The surface covered by this antibody Fv spanned helices, strands and loops of RraB, a ribonuclease E inhibitor from Rheinheimera baltica. It mixed aromatic and aliphatic side chains with charges of both signs. All structures and outcomes were computed, not measured, with binding predicted from modelled interfaces.

Target sequence, possibly a single domain of the protein: QYGSGCETNPRTRRSAPRGESLCLCSLMISSKIDRLANSGIDISGFHELEFEFYVVGKAKLPSLAAEFYHPDNSMRVSTQKHPNGFGYSFRLRIDGILQEKDIAKTLVWLNNVANEHSVILENWRVVQKT

Starting Fv: VH: EVQLVESGGGLVQPGGSLRLSCAASGFQLKHYQIHWVRQAPGKGLEWVASIYSIFGEISYADSVKGRFTISADTSKNTAYLQMNSLRAEDTAVYYCARHEERLLRSGDSSGLDYWGQGTLVTVSS VL: DIQMTQSPSSLSASVGDRVTITCRASQSIGNYLAWYQQKPGSAPSLLIYSASSLQSGVPSRFSGSRSGTDFTLTISSLQPEDFATYYCQQIDDDSPWTFGQGTKVEIK

This is the structural model for those sequences.
């Protein structure tokens, strides 16, 4: 299991207990939002959020992408070779509000999709605009 | 293709029980809300219950609380409505329908975008 | 619970007429409102979601609008296939979902 669960930075998080992977992600949500606010970013309104999956096995990419199709293009996916040289980075971008409850619900949903496809939800972030 | 198919309707005496099924295909039921909506003969639509399996969220209309139980078996891609202590006023066509909650998109809603054909429940002596 | 008061309960109109159906919510529901069409013997089908967004495949003669707690479904030029009963539904996250009582549109 690479990337230490759903934390964005291995130096700042502990691994989630078995069957409770969301609770560690919930602890990180508030701190990520706080860092954005403290840097002067307006955290109200809509932001582009990006969720990263680590995928071993190229054959899993089409089935995972099918989970996120929507006719209005509200969910956008991309893939690239993972920077560590093994497997793939599958990235999902969703526009959304920075509310802890909504992000936590989204992380639960995405973690269930990851488990169903035998991939790992590795990270999430707010994509910052210029 | 998205489909919902209800089954399990029939004739039952007051105080009896029935279990309705809503078999889903073309999507994974656990990622969507499944709603039961009923329509008494010649009457309007009445929302009955909903389940959002992935979050364990369940809701009921006041008229059925304590008598009806909604559930889902995600391995069979099927939702259920257990109806107990049935009354004559429960006589209706029961529809299941799908709702996509658009997480992170406050103020945006899909409504009930796919419906089954309905199954008739008649509660009569 | 939020009540949806729909009017009129029925109307008769001719092909080509502009038809307006209204729903009033008993409290603010934002844009959490949908409109459905139900033809005799069939399940309802979604016409409008989010108060004013047209569902894919629905003819452009249908439109929805909101003013405060008042919502309107308009059929700009009634067609013979529009004979049906129309329902509004509030889908606010904080309360049980409720339907209006319906409006039966009869074609003369």
């Amino acid at each position: 299991q690479y990337g230490s669960g759903c934390e964005t930075n291995p130096r700042t998080r502990r691994s989630a207990p078995r069957g409770e992977s969301l609770c560690l992600c919930s602890l990180m949500i508030s701190s990520k939002i706080d860092r954005l606010a403290n840097s002067g970013i307006d955290i109200s309104g809509f932001h582009e959020l990006e969720f990263e999956f680590y995928v071993v096995g190229k054959a899993k990419l089409p089935s995972l992408a099918a989970e996120f199709y929507h006719p209005d293009n509200s969910m956008r996916v991309s893939t690239q070779k993972h920077p560590n040289g093994f497997g793939y980075s599958f990235r999902l971008r969703i526009d959304g509000i920075l509310q802890e409850k909504d992000i936590a619900k989204t992380l639960v949903w995405l973690n269930n999709v990851a488990n169903e496809h035998s991939v790992i939800l590795e990270n999430w972030r707010v994509v910052q605009k210029t | 293709e998205v489909q919902l198919v209800e089954s399990g309707g029939g004739l039952v005496q007051p105080g009896g029980s029935l279990r309705l099924s809503c078999a889903a295909s073309g999507f994974q039921l656990k990622h969507y809300q499944i709603h039961w909506v009923r329509q008494a003969p010649g009457k309007g639509l009445e929302w009955v219950a909903s389940i959002y399996s992935i979050f364990g969220e369940i809701s009921y209309a006041d008229s059925v609380k304590g008598r009806f139980t909604i559930s889902a078996d995600t391995s069979k891609n099927t939702a259920y409505l257990q109806m107990n202590s049935l009354r004559a006023e429960d006589t209706a066509v029961y529809y299941c329908a799908r709702h996509e909650e658009r997480l992170l998109r406050s103020g945006d809603s899909s409504g009930l975008d796919y419906w089954g054909q309905g199954t008739l429940v008649t509660v009569s002596s | 619970d939020i009540q949806m008061t729909q009017s009129p309960s029925s109307l008769s109109a001719s092909v080509g007429d502009r038809v307006t159906i209204t729903c009033r919510a008993s409290q603010s529901i934002g844009n959490y409102l949908a409109w459905y069409q139900q033809k005799p013997g069939s399940a309802p089908s979604l016409l409008i979601y989010s108060a004013s967004s047209l569902q894919s495949g629905v003819p452009s003669r249908f439109s929805g609008s909101r003013s405060g707690t008042d919502f309107t479904l308009t059929i700009s030029s009634l067609q013979p296939e529009d004979f049906a009963t129309y329902y509004c539904q509030q889908i606010d996250d904080d309360s049980p979902w409720t339907f209006g009582q319906g409006t039966k549109v009869e074609i003369k």

Binder residues are marked HC for the heavy chain or LC for the light chain, and numbering is sequential along each chain.

The first variant, HC His31Trp + Tyr52Arg, ranked far higher than the starting Fv. The model had found no reliable placement for the start, but HC Trp31 now lay against target Phe68, His70, Met75 and Trp109 and hydrogen-bonded to the backbone of target Tyr69. Tryptophan offers both a broad nonpolar face and an NH donor, which plausibly suited this CDR-H1 position. HC Arg52, in CDR-H2, sat near the similarly charged target Lys105, hardly an obvious benefit. The contacts pointed to the tryptophan, although the pair could not be separated here. Both mutations were kept in the working design, the best so far and the basis for further mutations.

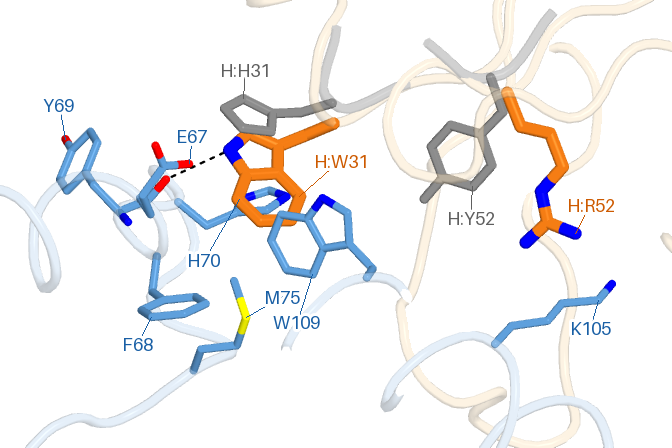
HC His31Trp + Tyr52Arg, with the old binder laid onto the new pose, old side chains in gray, new ones in orange and target residues including Phe68, His70, Lys105 and Trp109 in blue. Dashes in these pictures mark polar contacts in a single prediction; the text goes by what most predictions agree on, which may be fewer bonds.

With HC Trp31His + Leu103Ile, predicted binding was weaker, and the pair was dropped. The smaller histidine touched only target His70 and Pro71, giving up the other hydrophobic contacts and the backbone hydrogen bond. Neighboring HC Lys30 also lost its salt bridge and hydrogen bond to target Glu67. In CDR-H3, HC Ile103 exchanged a backbone hydrogen bond to target Thr106 for packing against it, while the backbone of HC Ile54 gained a bond to target Trp109. The losses in CDR-H1 seemed the likelier cause.

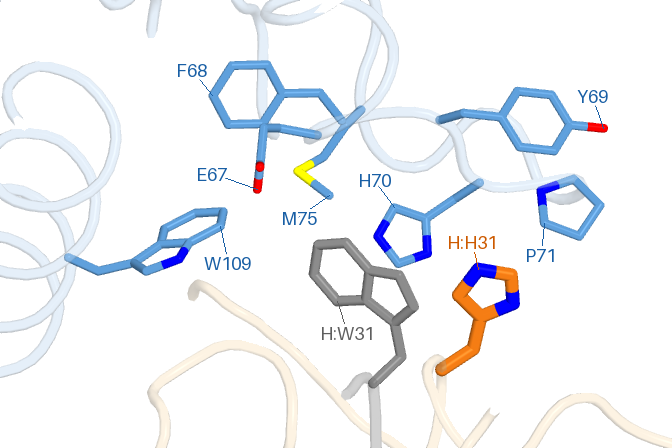
HC Trp31His beside target Glu67, His70, Pro71 and Trp109.

HC Trp31Phe, made alone, lowered computed binding. Phenylalanine rested against target Tyr69, His70 and Met75, but missed target Phe68 and Trp109 and had no donor for the backbone hydrogen bond. An aromatic ring alone was apparently less useful than the reach and NH of an indole, and tryptophan stayed.

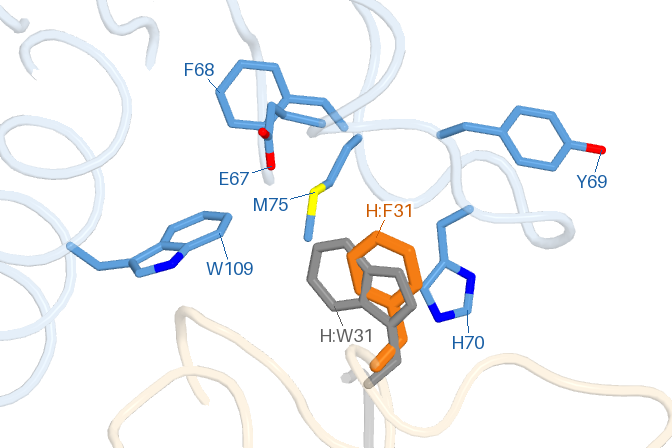
HC Trp31Phe among target Phe68, Tyr69, His70, Met75 and Trp109.

HC Phe55Tyr + Glu100Asn left predicted binding about the same. In CDR-H2, tyrosine covered target Lys105 and Trp109 as phenylalanine had. In CDR-H3, asparagine removed a negative charge near target Asp72 but found no lasting partner, and HC Leu103 lost its backbone hydrogen bond to target Thr106. The mutations may have been individually neutral or may have offset each other. Neither was kept.

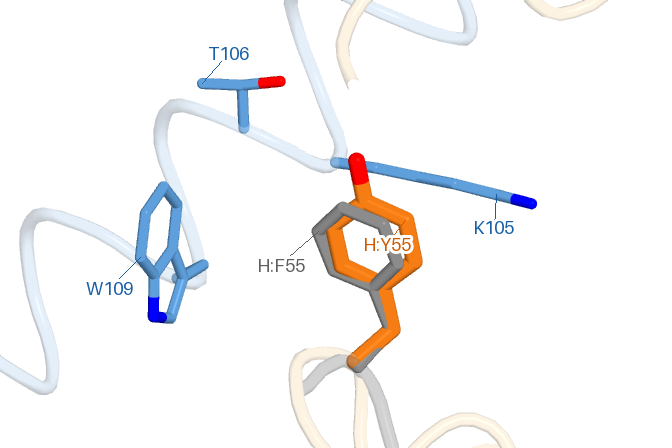
HC Phe55Tyr with target Lys105, Thr106 and Trp109.

The variant HC Leu103Ile + Ser106Gln was predicted to bind more tightly. Serine had only grazed target Phe46, whereas the longer glutamine lay against that ring and hydrogen-bonded to the backbone of target Asp95, in a strand. Isoleucine retained target Ile94 and Trp109, released Met75, and packed against Thr106 in place of the earlier hydrogen bond. The backbone of HC Arg105 also gained a bond to target Asp102. Glutamine's reach offered a reasonable explanation, though its effect was not isolated. Both CDR-H3 mutations entered the working design.

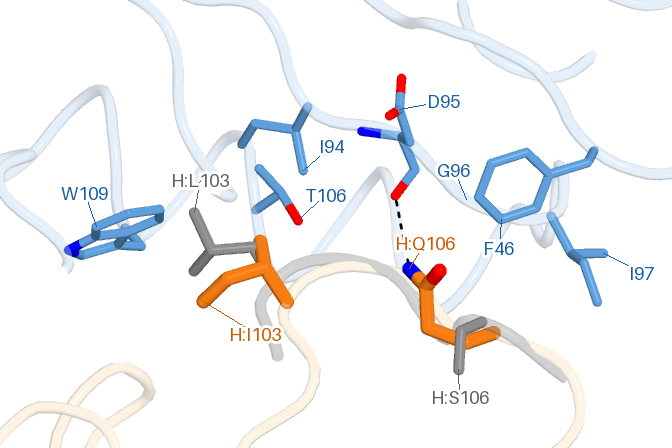
HC Leu103Ile + Ser106Gln with target Phe46, Ile94, Asp95, Thr106 and Trp109.

With HC Leu104Val + Arg105Lys, computed binding went down. HC Leu104 had occupied a site formed by target Leu49, Ile94, Asp95, Gly96, Asp102 and Ile103, of which the shorter valine reached only Leu49, Ile94 and Gly96. Lysine preserved the main-chain hydrogen bond with target Ile97 but, despite its positive charge, lost arginine's salt bridge to target Asp102, along with the backbone bond to that residue. HC Ile103 gained a backbone bond to target Thr106. Either conservative mutation could have caused the decline, and both were discarded.

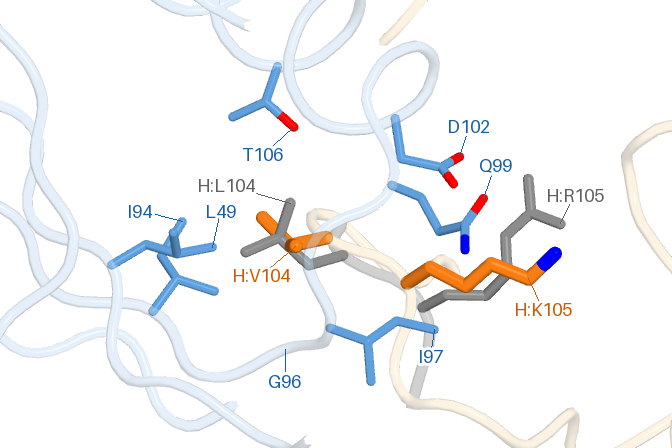
HC Leu104Val + Arg105Lys with target Leu49, Ile94, Ile97 and Asp102.

HC Ile54Thr made the Fv less likely to bind, by the model. Both side chains touched target Trp109 from CDR-H2, so the contacts alone did not explain the difference. Perhaps the smaller, more polar threonine covered the indole less well. Isoleucine was retained.

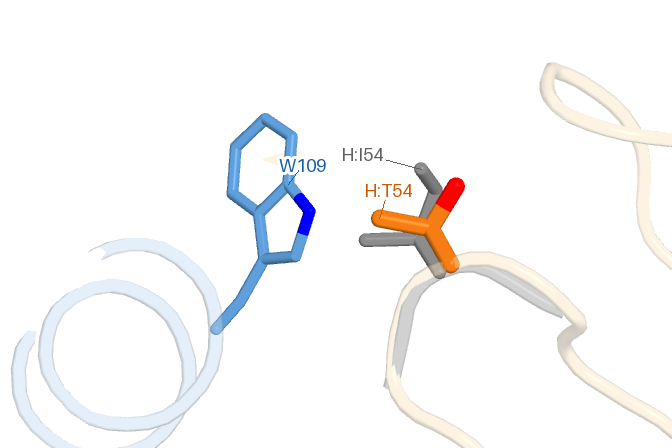
HC Ile54Thr next to target Trp109.

HC Trp31Thr + Gln106Ser ranked far below the working design. Threonine touched only target His70, losing the rest of tryptophan's packing and its hydrogen bond, and HC Lys30 lost its bond to the backbone of target Glu67. Serine merely brushed target Phe46 and Ile97 and no longer bonded to Asp95. Shortening side chains on two separate patches probably accounted for the size of the drop, and neither mutation was carried forward.

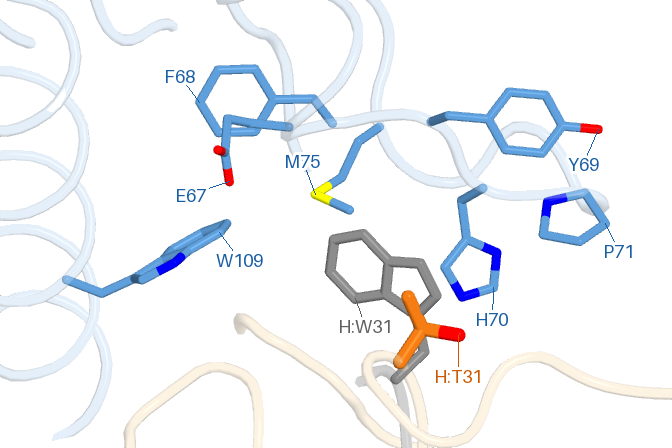
HC Trp31Thr with target Glu67, Phe68, Tyr69, His70 and Trp109.

HC Phe55Lys made predicted binding much weaker. Phenylalanine had rested on both Lys105 and Trp109 of the target, about one helical turn apart. Lysine kept only the first of these contacts, bringing a positive side chain against another. HC Ile103 also lost its packing against target Thr106, and a new salt bridge from LC Asp94 to target Lys105 evidently did not compensate. Since tyrosine had preserved both contacts, the position appeared to favor a ring that could reach the target tryptophan. Phenylalanine stayed.

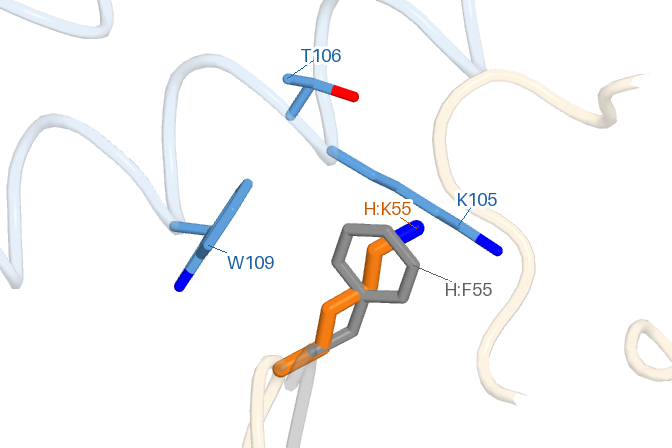
HC Phe55Lys facing target Lys105, Thr106 and Trp109.

HC Leu104Ala sent computed binding sharply down and was rejected. The model could no longer place the Fv with confidence, so no new contacts could be assigned. A methyl group presumably left empty much of the space that leucine had filled beside target Leu49 and Ile94. So large an effect from one truncation suggested that HC Leu104 anchored CDR-H3.

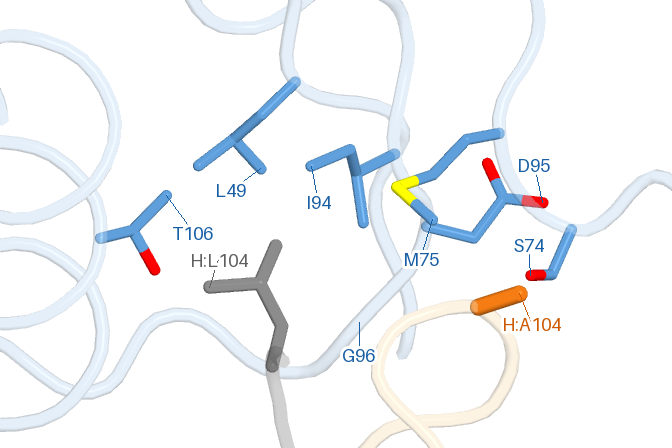
HC Leu104Ala, laid onto the working design's pose, with target Leu49, Ile94, Asp95 and Gly96.

The pair HC Ile54Lys + Leu104Tyr was far less likely to bind, by the model. No dependable binding geometry emerged. Lysine put a charge where isoleucine had met target Trp109, and tyrosine may have been too long and rigid for leucine's site. Either could have disrupted the interface, and the working design stood.

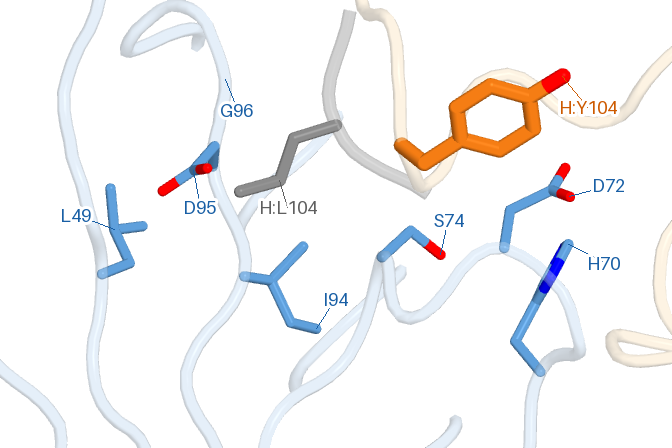
HC Leu104Tyr, superimposed on the working design's pose, with target Leu49, His70, Asp72 and Ile94.

HC Glu57Leu + Leu104Tyr was predicted to bind much more weakly, and its placement was also uncertain. HC Glu57, in CDR-H2, had lain against target Lys105 and formed a salt bridge that leucine could not make. The tyrosine shared with the preceding variant was a natural suspect, but it was not tested alone. This pair too was set aside.

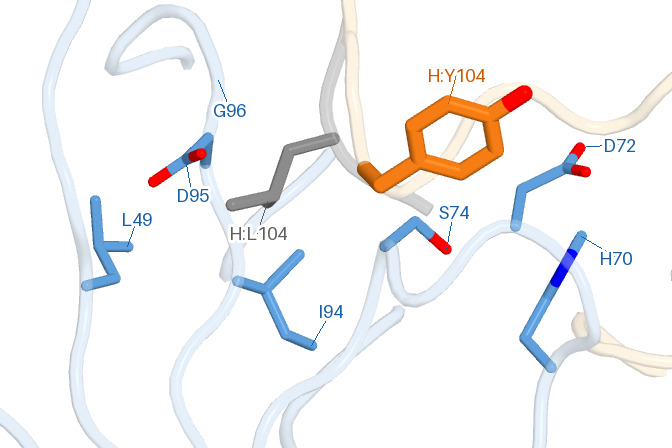
HC Leu104Tyr, overlaid on the working design's pose, near target Leu49, Ser74, Ile94 and Gly96.

With HC Glu100Pro, the ranking was essentially unchanged. Proline removed the like-charge pairing with target Asp72 and, as with asparagine, made no persistent contact of its own. That apparent repulsion therefore seemed to cost little, and glutamate remained.

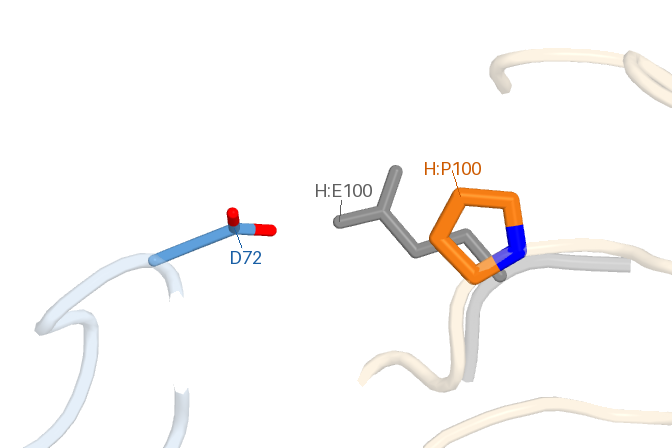
HC Glu100Pro and target Asp72.

HC Gly107Tyr raised computed binding. Glycine, lacking a side chain, had scarcely met target Ile97, while tyrosine packed against both Ile97 and Phe46 of the target. Covering these hydrophobic strand residues apparently outweighed the accompanying loss of the salt bridge between HC Arg105 and target Asp102. This CDR-H3 mutation joined the working design.

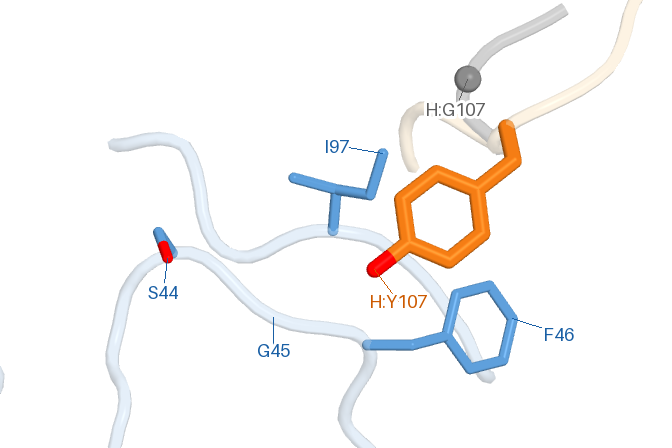
HC Gly107Tyr with target Ser44, Gly45, Phe46 and Ile97.

For HC Leu104Ile + Arg105Tyr, predicted binding was far weaker. Isoleucine, which branches closer to the backbone than leucine, kept target Leu49 and Ile94 but traded Asp95, Gly96 and Asp102 for target Phe51, Ile103 and Thr106. Tyrosine only skimmed target Gly96, losing arginine's packing against target Ile97 and Gln99 and its main-chain bond to Ile97. HC Gln106 lost its bond to target Asp95, and HC Ile103 its contact with target Thr106. The loop seemed to have shifted along the strand, through either mutation or both, and neither was kept.

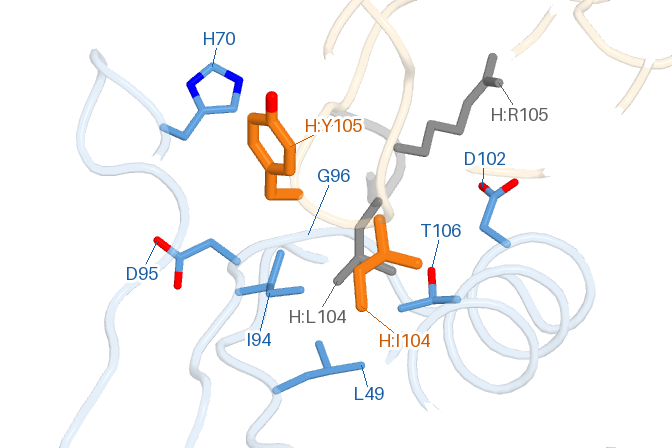
HC Leu104Ile + Arg105Tyr with target Leu49, Ile94, Asp95, Gly96 and Asp102.

HC Phe55Val + Gln106Met ranked much lower than the working design. Valine touched target Lys105 but missed Trp109, as lysine had. Methionine, with no amide to donate a hydrogen bond, left target Phe46 and Asp95 for Ser74. The nearby loop also rearranged: HC Leu104 gained a main-chain bond with target Ile97 and contact with target Ile103 but lost Asp95, and HC Ile103 lost target Ile94. HC Arg105 approached the positive target Lys101, while HC Glu100 was no longer near target Asp72. Losing the ring and losing the amide may both have mattered, and the pair was dropped.

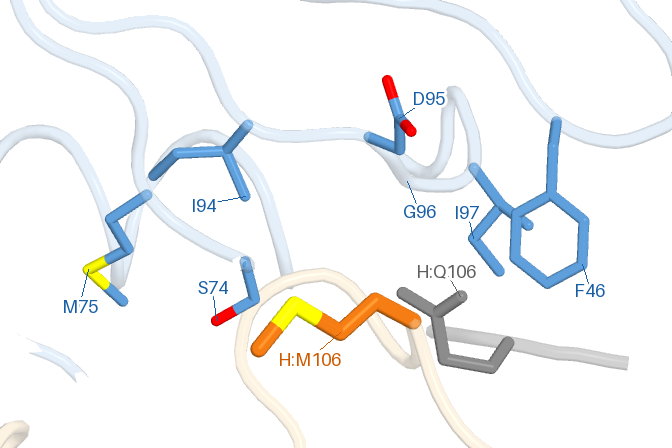
HC Gln106Met with target Phe46, Ser74 and Asp95.

The best design overall carried HC His31Trp + Tyr52Arg + Leu103Ile + Ser106Gln + Gly107Tyr. It ranked far above the start, and its interface was predicted with confidence.

Final Fv: VH: EVQLVESGGGLVQPGGSLRLSCAASGFQLKWYQIHWVRQAPGKGLEWVASIRSIFGEISYADSVKGRFTISADTSKNTAYLQMNSLRAEDTAVYYCARHEERILRQYDSSGLDYWGQGTLVTVSS VL: DIQMTQSPSSLSASVGDRVTITCRASQSIGNYLAWYQQKPGSAPSLLIYSASSLQSGVPSRFSGSRSGTDFTLTISSLQPEDFATYYCQQIDDDSPWTFGQGTKVEIK

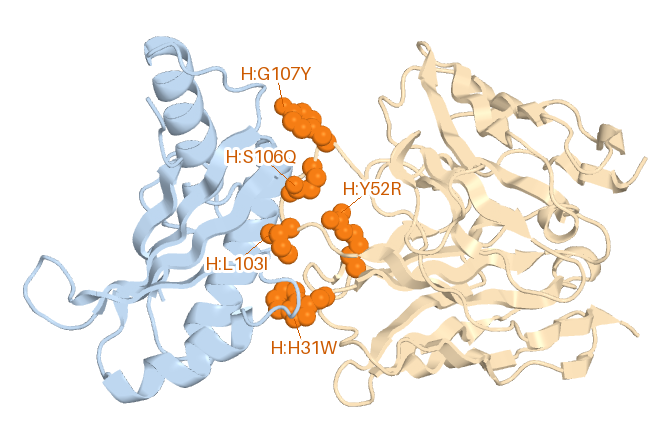
The whole final complex, with the target in pale blue, the binder in pale orange and side chains that differ from the start as orange spheres.

Against this target, the predictions favored heavy-chain hydrophobic packing supported by hydrogen bonds to the target backbone. Single mutations gave the clearest evidence: tryptophan at HC 31 for the cluster around target Phe68 and Met75, isoleucine at HC 54 and an aromatic ring at HC 55 for target Trp109, leucine at HC 104 for the site beside target Leu49 and Ile94, and tyrosine at HC 107 for target Phe46 and Ile97. Paired mutations gave less direct support to arginine at HC 105 and glutamine at HC 106 along the target strand, while HC 103 accommodated leucine or isoleucine. Salt bridges from HC Lys30, HC Glu57 and LC Asp94 to target Glu67, Lys105 and Lys101, respectively, completed the modelled interface, though their separate worth was not established.

The predictions disfavored smaller residues at HC 31, polar ones at HC 54, loss of the ring at HC 55, and every variant that replaced HC Leu104, even with a close relative. Removing the charge at HC 100 brought no computed gain, so the better prospect lay in covering more hydrophobic surface while preserving the hydrogen bonds to the target backbone.